Biochemist: The target is a HEAT repeat domain-containing protein from Runella: MMNVALQLKEIAKINRPLAPDIKLIIPCRKHQYTDSLIELINEARFQKNDLLLECSLIASETDGLNNKYTDLFCKLLEENWHSSQEDIAEYLEELKDINSIDTLFSVALLDESKYDDEPIPLAKKCIWALGAINDKKSLKKLQMLATSRNPLLKEAAVAELKKLNNSFE

The starting minibinder is: DEEEEIEELIEELDAAIEEVAEKNGDEDLVEKIRLFVRVFVRNYFHKEYRKEAIKILVSIFGGDIEVFRIAIAVFAAIREKREER

Modelled complex:
Amino acid sequence: MMNVALQLKEIAKINRPLAPDIKLIIPCRKHQYTDSLIELINEARFQKNDLLLECSLIASETDGLNNKYTDLFCKLLEENWHSSQEDIAEYLEELKDINSIDTLFSVALLDESKYDDEPIPLAKKCIWALGAINDKKSLKKLQMLATSRNPLLKEAAVAELKKLNNSFE
Amino acid sequence: DEEEEIEELIEELDAAIEEVAEKNGDEDLVEKIRLFVRVFVRNYFHKEYRKEAIKILVSIFGGDIEVFRIAIAVFAAIREKREER
Repeated sequence: MMNVALQLKEIAKINRPLAPDIKLIIPCRKHQYTDSLIELINEARFQKNDLLLECSLIASETDGLNNKYTDLFCKLLEENWHSSQEDIAEYLEELKDINSIDTLFSVALLDESKYDDEPIPLAKKCIWALGAINDKKSLKKLQMLATSRNPLLKEAAVAELKKLNNSFE
Repeated sequence: DEEEEIEELIEELDAAIEEVAEKNGDEDLVEKIRLFVRVFVRNYFHKEYRKEAIKILVSIFGGDIEVFRIAIAVFAAIREKREER
């Protein structure tokens, strides 16, 4: 059988979109490059290079997320020069790291000042991450959000709390 | 024509990569960057395909993070230049 690198070289000769051909290549996690990827993400932060950040974040997910990323992801979640905040909130949901609770809460709370019908997609993902952490502290933060004067923020927090009560742990 | 734009972008990237090759002389690195660029650029304009292409490239080039850095930096610079026009 042809290895993945040789298969990709053959695919790269094709002058057309590769979506069907790419699905034939099975990605695998052979080695963690956490320190190198953190360095690359910090390079993107220094340059404020949105594309480099996007690619580096996808690479970090592919290599395998771990709690060494939490501090950096929390910093990125609060930064506005890039467009990856929702993806990062999803990664923090996967990580379930209690060290992200304060940042997730603060970012979700930023949308409290929005108009009552203005979408809050980032805040919702932060709320889902707080629920996934399912720690005493994160649940208290959800309860605070459930008393928000913003109706969409309140509704999202209430829904997440209900979901956790229905899980039959 | 989206396919024509992709081929023009690949030609610009090949020229930039050739310039890097003249300064460094590392033929193996240059070939890896060329392969990365061709796979990445062809899927760049389709967001779902872009993510899959990056996943495959990471699986193949994993330890050569330098390939990532150079290829993406060159692409970002050329994209920024084209957006100014």

Structural biologist: All structures and outcomes here are computed, with each mutation's effect inferred from a predicted complex rather than measured.

Biochemist: Take N24T/V58F. The binder's Asn24, in helix 1, has no steady target contact, while Val58, in helix 3, rests against target Ala59 and Thr62.

Structural biologist: The pair is predicted to be highly advantageous and becomes the incumbent. Phe58 keeps those contacts and adds target Tyr33, Leu37 and Asp63. Thr24 stays uninvolved, so the ring filling spare room is the likely reason, though neither mutation is tested alone.

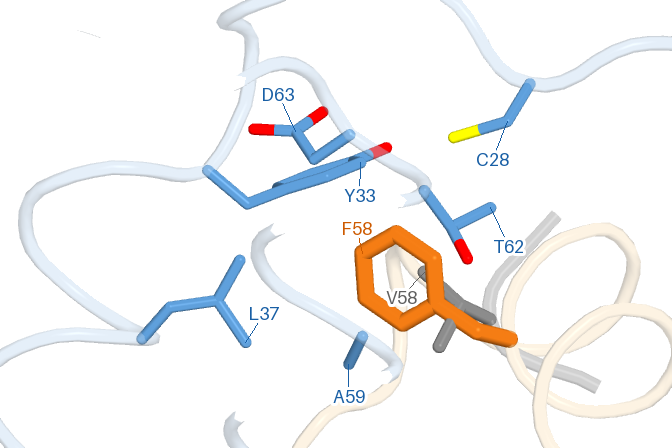
V58F near target Tyr33, Leu37, Ala59, Thr62 and Asp63, with the old side chain gray, the new one orange and target residues blue. The close-ups each come from a single predicted structure, whose polar contacts are dashed; a bond that most other predictions lack is treated as absent in the text.

Biochemist: What about Y49I? Tyr49, in binder helix 3, lies against target Pro17.

Structural biologist: It ranks worse. Ile49 leaves the proline and only grazes target Leu18. Aromatic rings sit well on proline, which a shorter, branched side chain probably cannot imitate.

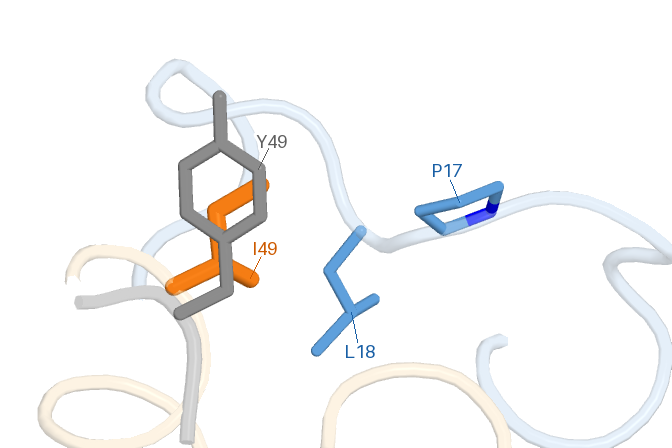
Y49I beside target Pro17 and Leu18.

Biochemist: And E3L/I60L? Binder Glu3 brushes target Asn15, and Ile60, in helix 3, contacts target Val4 and Leu8.

Structural biologist: This is expected to hurt. Both leucines keep the same partners, and binder Arg42 even gains backbone hydrogen bonds, so the contacts don't explain it.

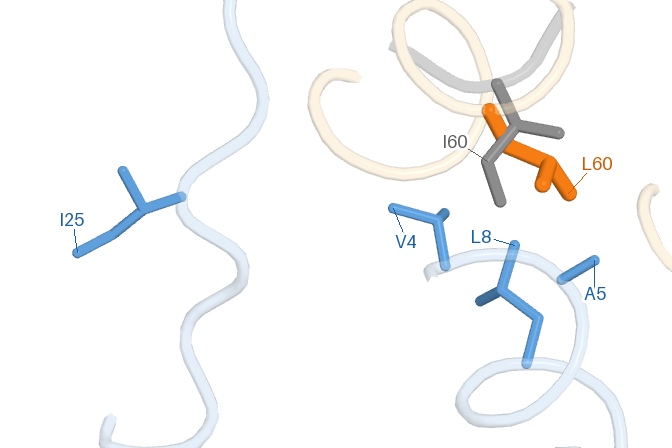
I60L with target Val4 and Leu8.

Biochemist: In binder helix 4, Phe75 leans on target Leu51 and Arg79 skims it. How does F75E/R79S fare?

Structural biologist: It is predicted to be severely damaging, and no reliable binding arrangement emerges. Replacing a ring with a carboxylate beside a leucine is plausibly costly, but Ser79 may contribute.

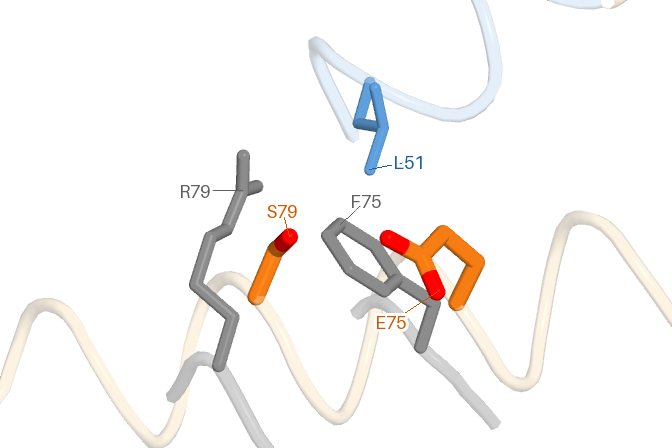
F75E/R79S and target Leu51.

Biochemist: Now L35E, in binder helix 2, where the leucine meets target Leu8 and Lys9.

Structural biologist: That is predicted to destabilize the complex. Glu35 retains Lys9 but loses Leu8, and some helix 4 packing disappears. Hydrophobic contact seems more valuable here than an acid near the lysine.

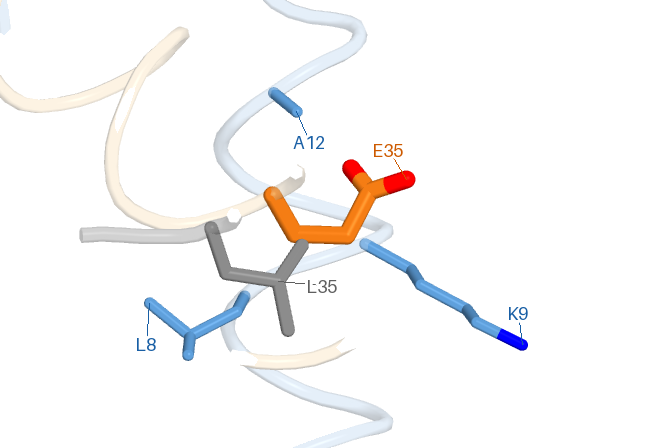
L35E near target Leu8, Lys9 and Ala12.

Biochemist: Consider Y49I/L57Y. Binder Tyr49 sits on target Pro17, and Leu57, in helix 3, just reaches target Leu8.

Structural biologist: It ranks far worse, with no dependable placement of the binder. Y49I alone costs less, suggesting that Tyr57 adds harm, perhaps through its bulk.

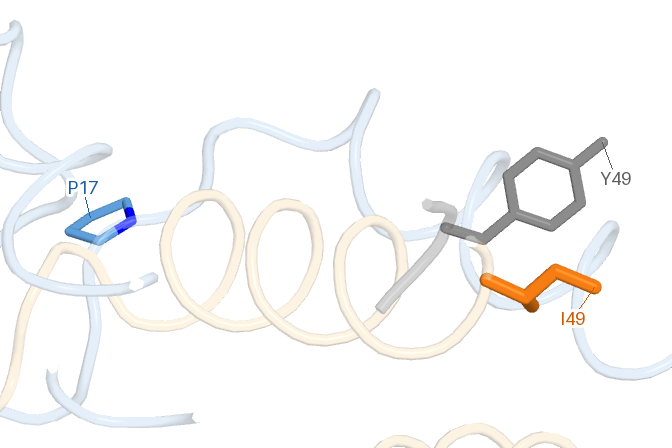
Y49I with target Pro17.

Biochemist: What of R50M/K51R, in helix 3? Binder Arg50 forms a salt bridge with target Glu54. Lys51 lies along target Ile58 and pairs with target Glu61.

Structural biologist: This is expected to help, and it becomes the incumbent. Met50 rests against Glu54, while Arg51 keeps Ile58 and bridges to target Asp87. Arginine's reach may suit these acids, though either mutation could be responsible.

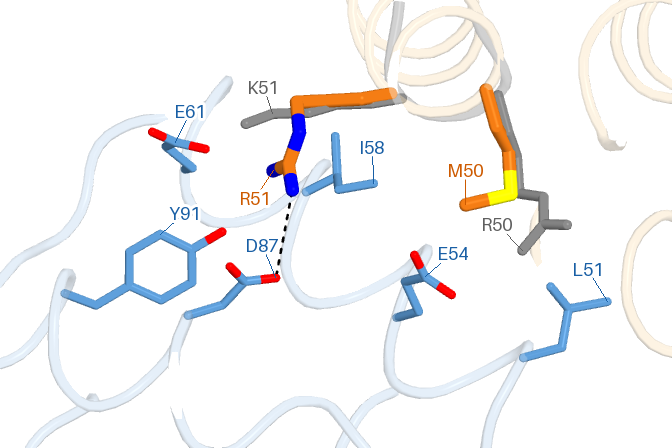
R50M/K51R near target Glu54, Ile58, Glu61 and Asp87.

Biochemist: Next is R42E/S59D. Arg42, in binder helix 2, contacts target Asn15 and Arg16 and hydrogen-bonds to the Asn15 backbone. Binder Ser59 grazes target Ile26, Pro27 and Thr62.

Structural biologist: The variant is predicted to be very harmful. Glu42 merely brushes target Ala12, Asp59 makes only faint contacts, and binder Ile60 loses target Val4. Glutamate cannot donate to a backbone carbonyl as arginine can, which may be part of the cost.

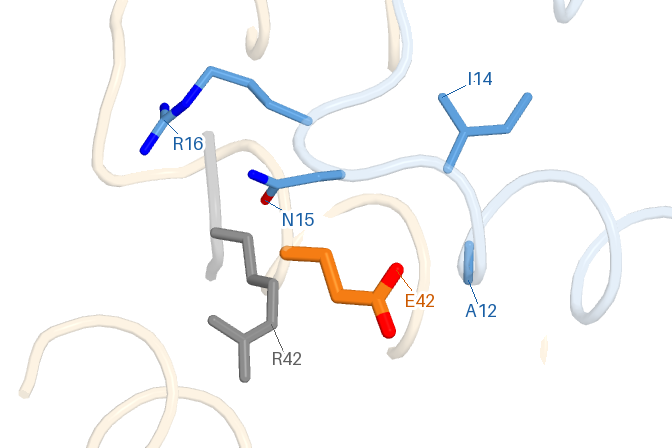
R42E near target Ala12, Asn15 and Arg16.

Biochemist: And R42K/R69K? Binder Arg42 holds that same loop. Arg69, in helix 4, contacts target Leu40 and forms a salt bridge with target Glu43.

Structural biologist: It is predicted to destabilize the complex greatly. Lys69 keeps its partners, but Lys42 bonds to the target's Ala12 backbone instead, and packing on target Leu8, Leu51 and Cys55 thins. Charge alone is apparently insufficient at one or both positions.

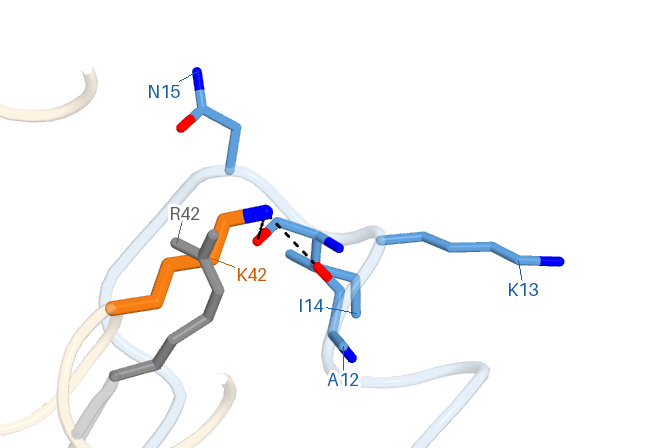
R42K near target Ala12 and Asn15, with the old binder laid onto the new pose.

Biochemist: How about R42K/I65T? Binder Arg42 bonds to target Asn15, and Ile65, in helix 4, lightly touches target Ser36, Leu37 and Leu40.

Structural biologist: It ranks much worse. Lys42 scarcely reaches Asn15, Thr65 settles on Ser36, and binder Phe40 and Phe61 lose target Cys55 and Leu8, respectively. Arginine's broader hydrogen-bonding group may matter, but position 42 never changes alone.

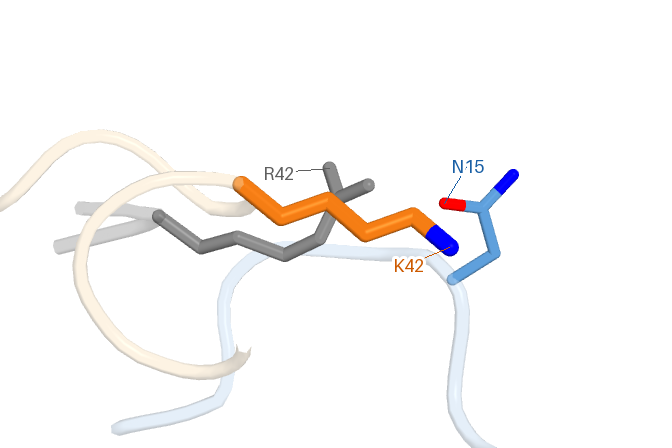
R42K and target Asn15, with the old binder laid onto the new pose.

Biochemist: Then R79H? In the incumbent, Arg79 lies against target Leu51.

Structural biologist: It is predicted to be tolerated, ranking about level, so the incumbent stays. His79 has no steady target contact, suggesting that this one is dispensable.

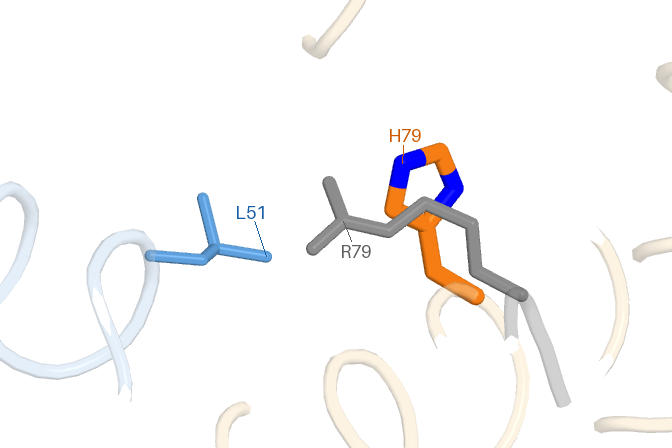
R79H near target Leu51.

Biochemist: Take Y49N/M50R. Binder Tyr49 covers target Pro17, and Met50 contacts target Glu54.

Structural biologist: That is predicted to be harmful. Asn49 still meets Pro17 and Arg50 regains its salt bridge, but binder Arg51 loses target Asp87. That loss or the missing ring could account for it.

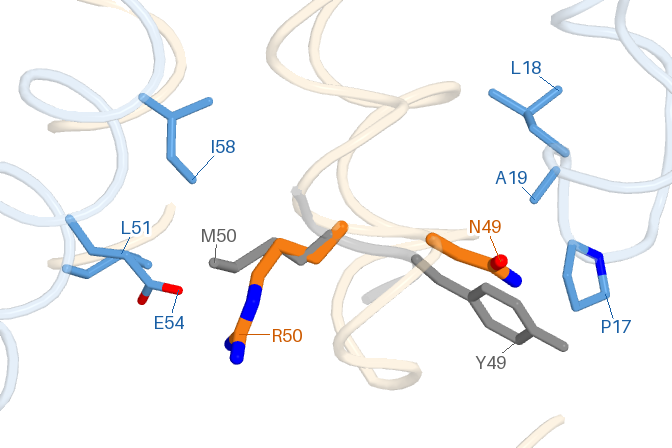
Y49N/M50R near target Pro17 and Glu54.

Biochemist: What does G62S do? Gly62 ends binder helix 3 and only skims target Tyr33.

Structural biologist: It is expected to hurt badly. Ser62 gains packing and a backbone hydrogen bond with Tyr33, so contacts offer no explanation. Possibly the turn needs a backbone shape that glycine adopts more easily.

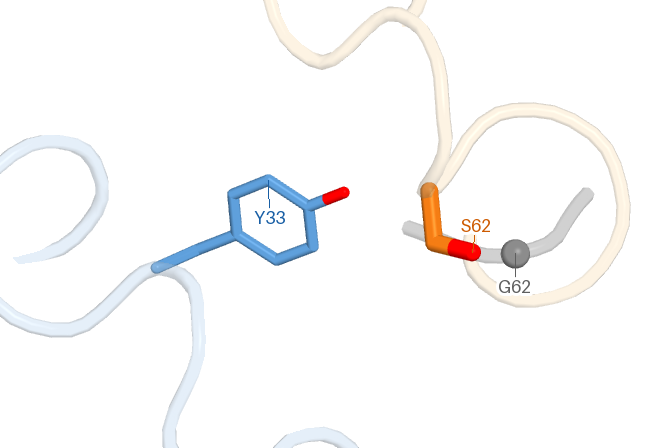
G62S beside target Tyr33.

Biochemist: And A73L? Ala73, in binder helix 4, has no steady target contact.

Structural biologist: It is predicted to stabilize the complex and becomes the incumbent. Leu73 lightly touches target Glu43, Gln47, Asn49 and Leu52. It may cover the rim of a hydrophobic patch, though such faint contacts are thin evidence.

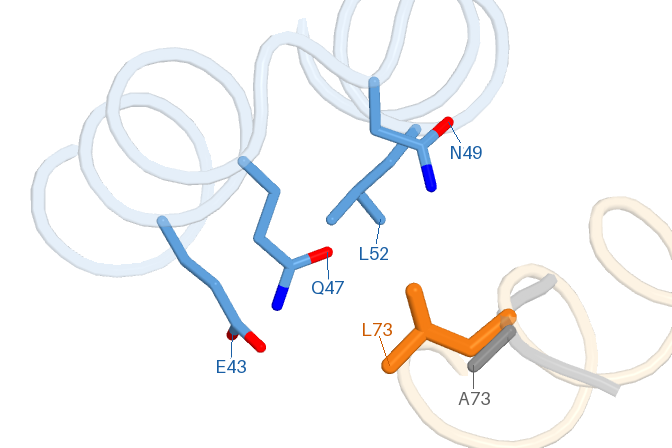
A73L near target Glu43, Gln47, Asn49 and Leu52.

Biochemist: Now I54V/I65F. Ile54, in binder helix 3, sits on target Cys55 and Ile58, while Ile65 grazes target Leu40.

Structural biologist: The pair is predicted to be harmless but no better, leaving the incumbent in place. Val54 keeps its partners, and Phe65 spreads across target Tyr33, Ser36, Leu37 and Leu40. The extra contact may add little, or the smaller valine may offset it.

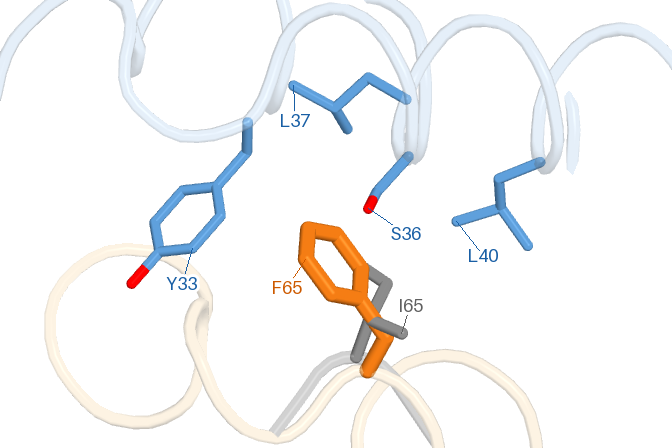
I65F with target Tyr33, Ser36, Leu37 and Leu40.

Biochemist: What about F58H? Binder Phe58 nestles among target Tyr33, Leu37, Ala59, Thr62 and Asp63.

Structural biologist: It is predicted to be highly damaging. His58 hydrogen-bonds to Asp63 and reaches target Arg29, but leaves Tyr33, Leu37 and Ala59. The binder shifts, and its Asn43 loses a hydrogen bond to target Leu18. This pocket seems to favor a large nonpolar ring.

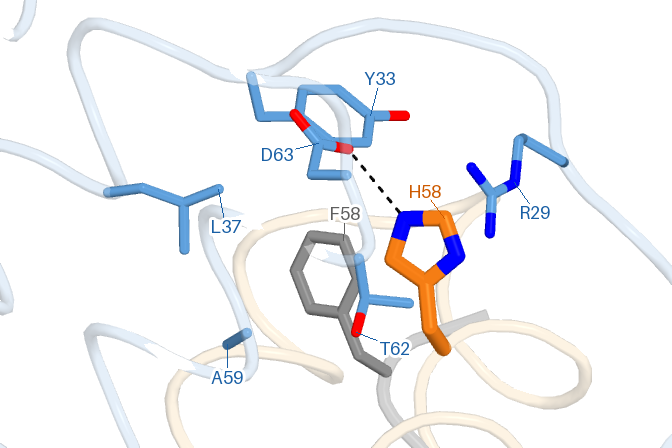
F58H near target Arg29, Tyr33, Leu37, Ala59, Thr62 and Asp63.

Biochemist: And E31R/R51T? Glu31, in binder helix 2, brushes target Lys9. Arg51 lies on target Ile58 and bridges to target Glu61 and Asp87.

Structural biologist: It ranks far worse. Arg31 has no steady contact, Thr51 keeps only Ile58, and helix 2 loses several contacts. The missing salt bridges are a likely cause, though a positive charge near Lys9 could contribute.

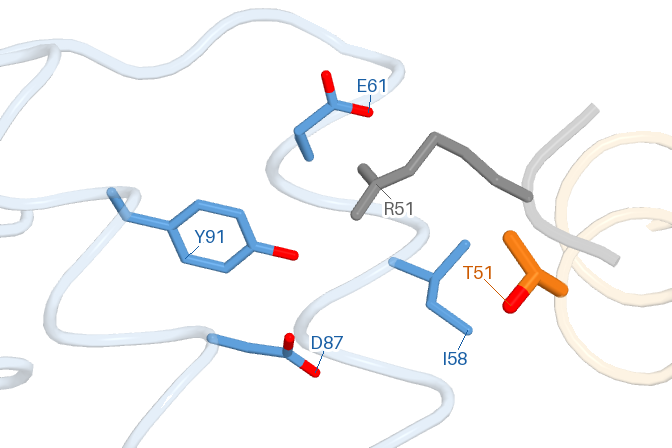
R51T near target Ile58, Glu61 and Asp87.

Biochemist: Which design is best overall?

Structural biologist: The one carrying N24T/R50M/K51R/V58F/A73L, which ranks far better than the start and has a confidently predicted interface: DEEEEIEELIEELDAAIEEVAEKTGDEDLVEKIRLFVRVFVRNYFHKEYMREAIKILFSIFGGDIEVFRIAILVFAAIREKREER

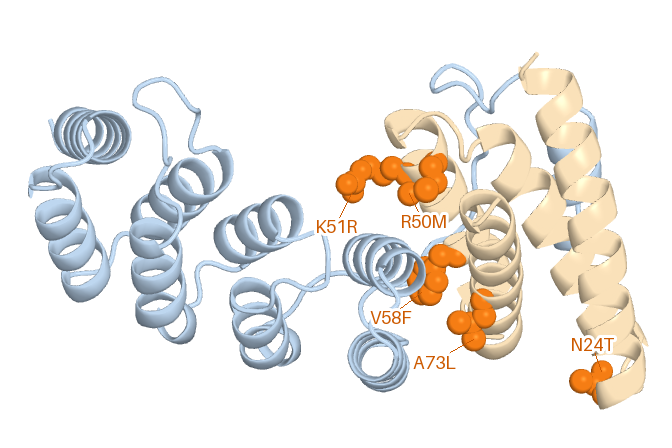
The final complex, target pale blue and binder pale orange, with side chains that differ from the start as orange spheres.

Biochemist: So what does this target want from a binder?

Structural biologist: The predictions favor broad hydrophobic coverage. Binder Phe58 fills the pocket by target Tyr33, Leu37 and Ala59. Binder Phe40, Ile54, Phe68, Ile72 and Phe75 cover the surface around target Leu51 and Cys55, with Leu73 at its rim. Binder Leu35 and Phe61 meet target Leu8, and the Tyr49 ring suits target Pro17.

Around that core, they favor arginine at binder position 51 for target Glu61 and Asp87, and keeping Arg42 by the target's Asn15 loop and Arg69 by target Glu43, although those preferences rest on paired mutations. Binder positions 79 and, perhaps, 65 allow some freedom. The predictions disfavor polar replacements at binder positions 35, 58 and probably 75, losing the ring at 49, and replacing Gly62, even with a serine that adds contacts.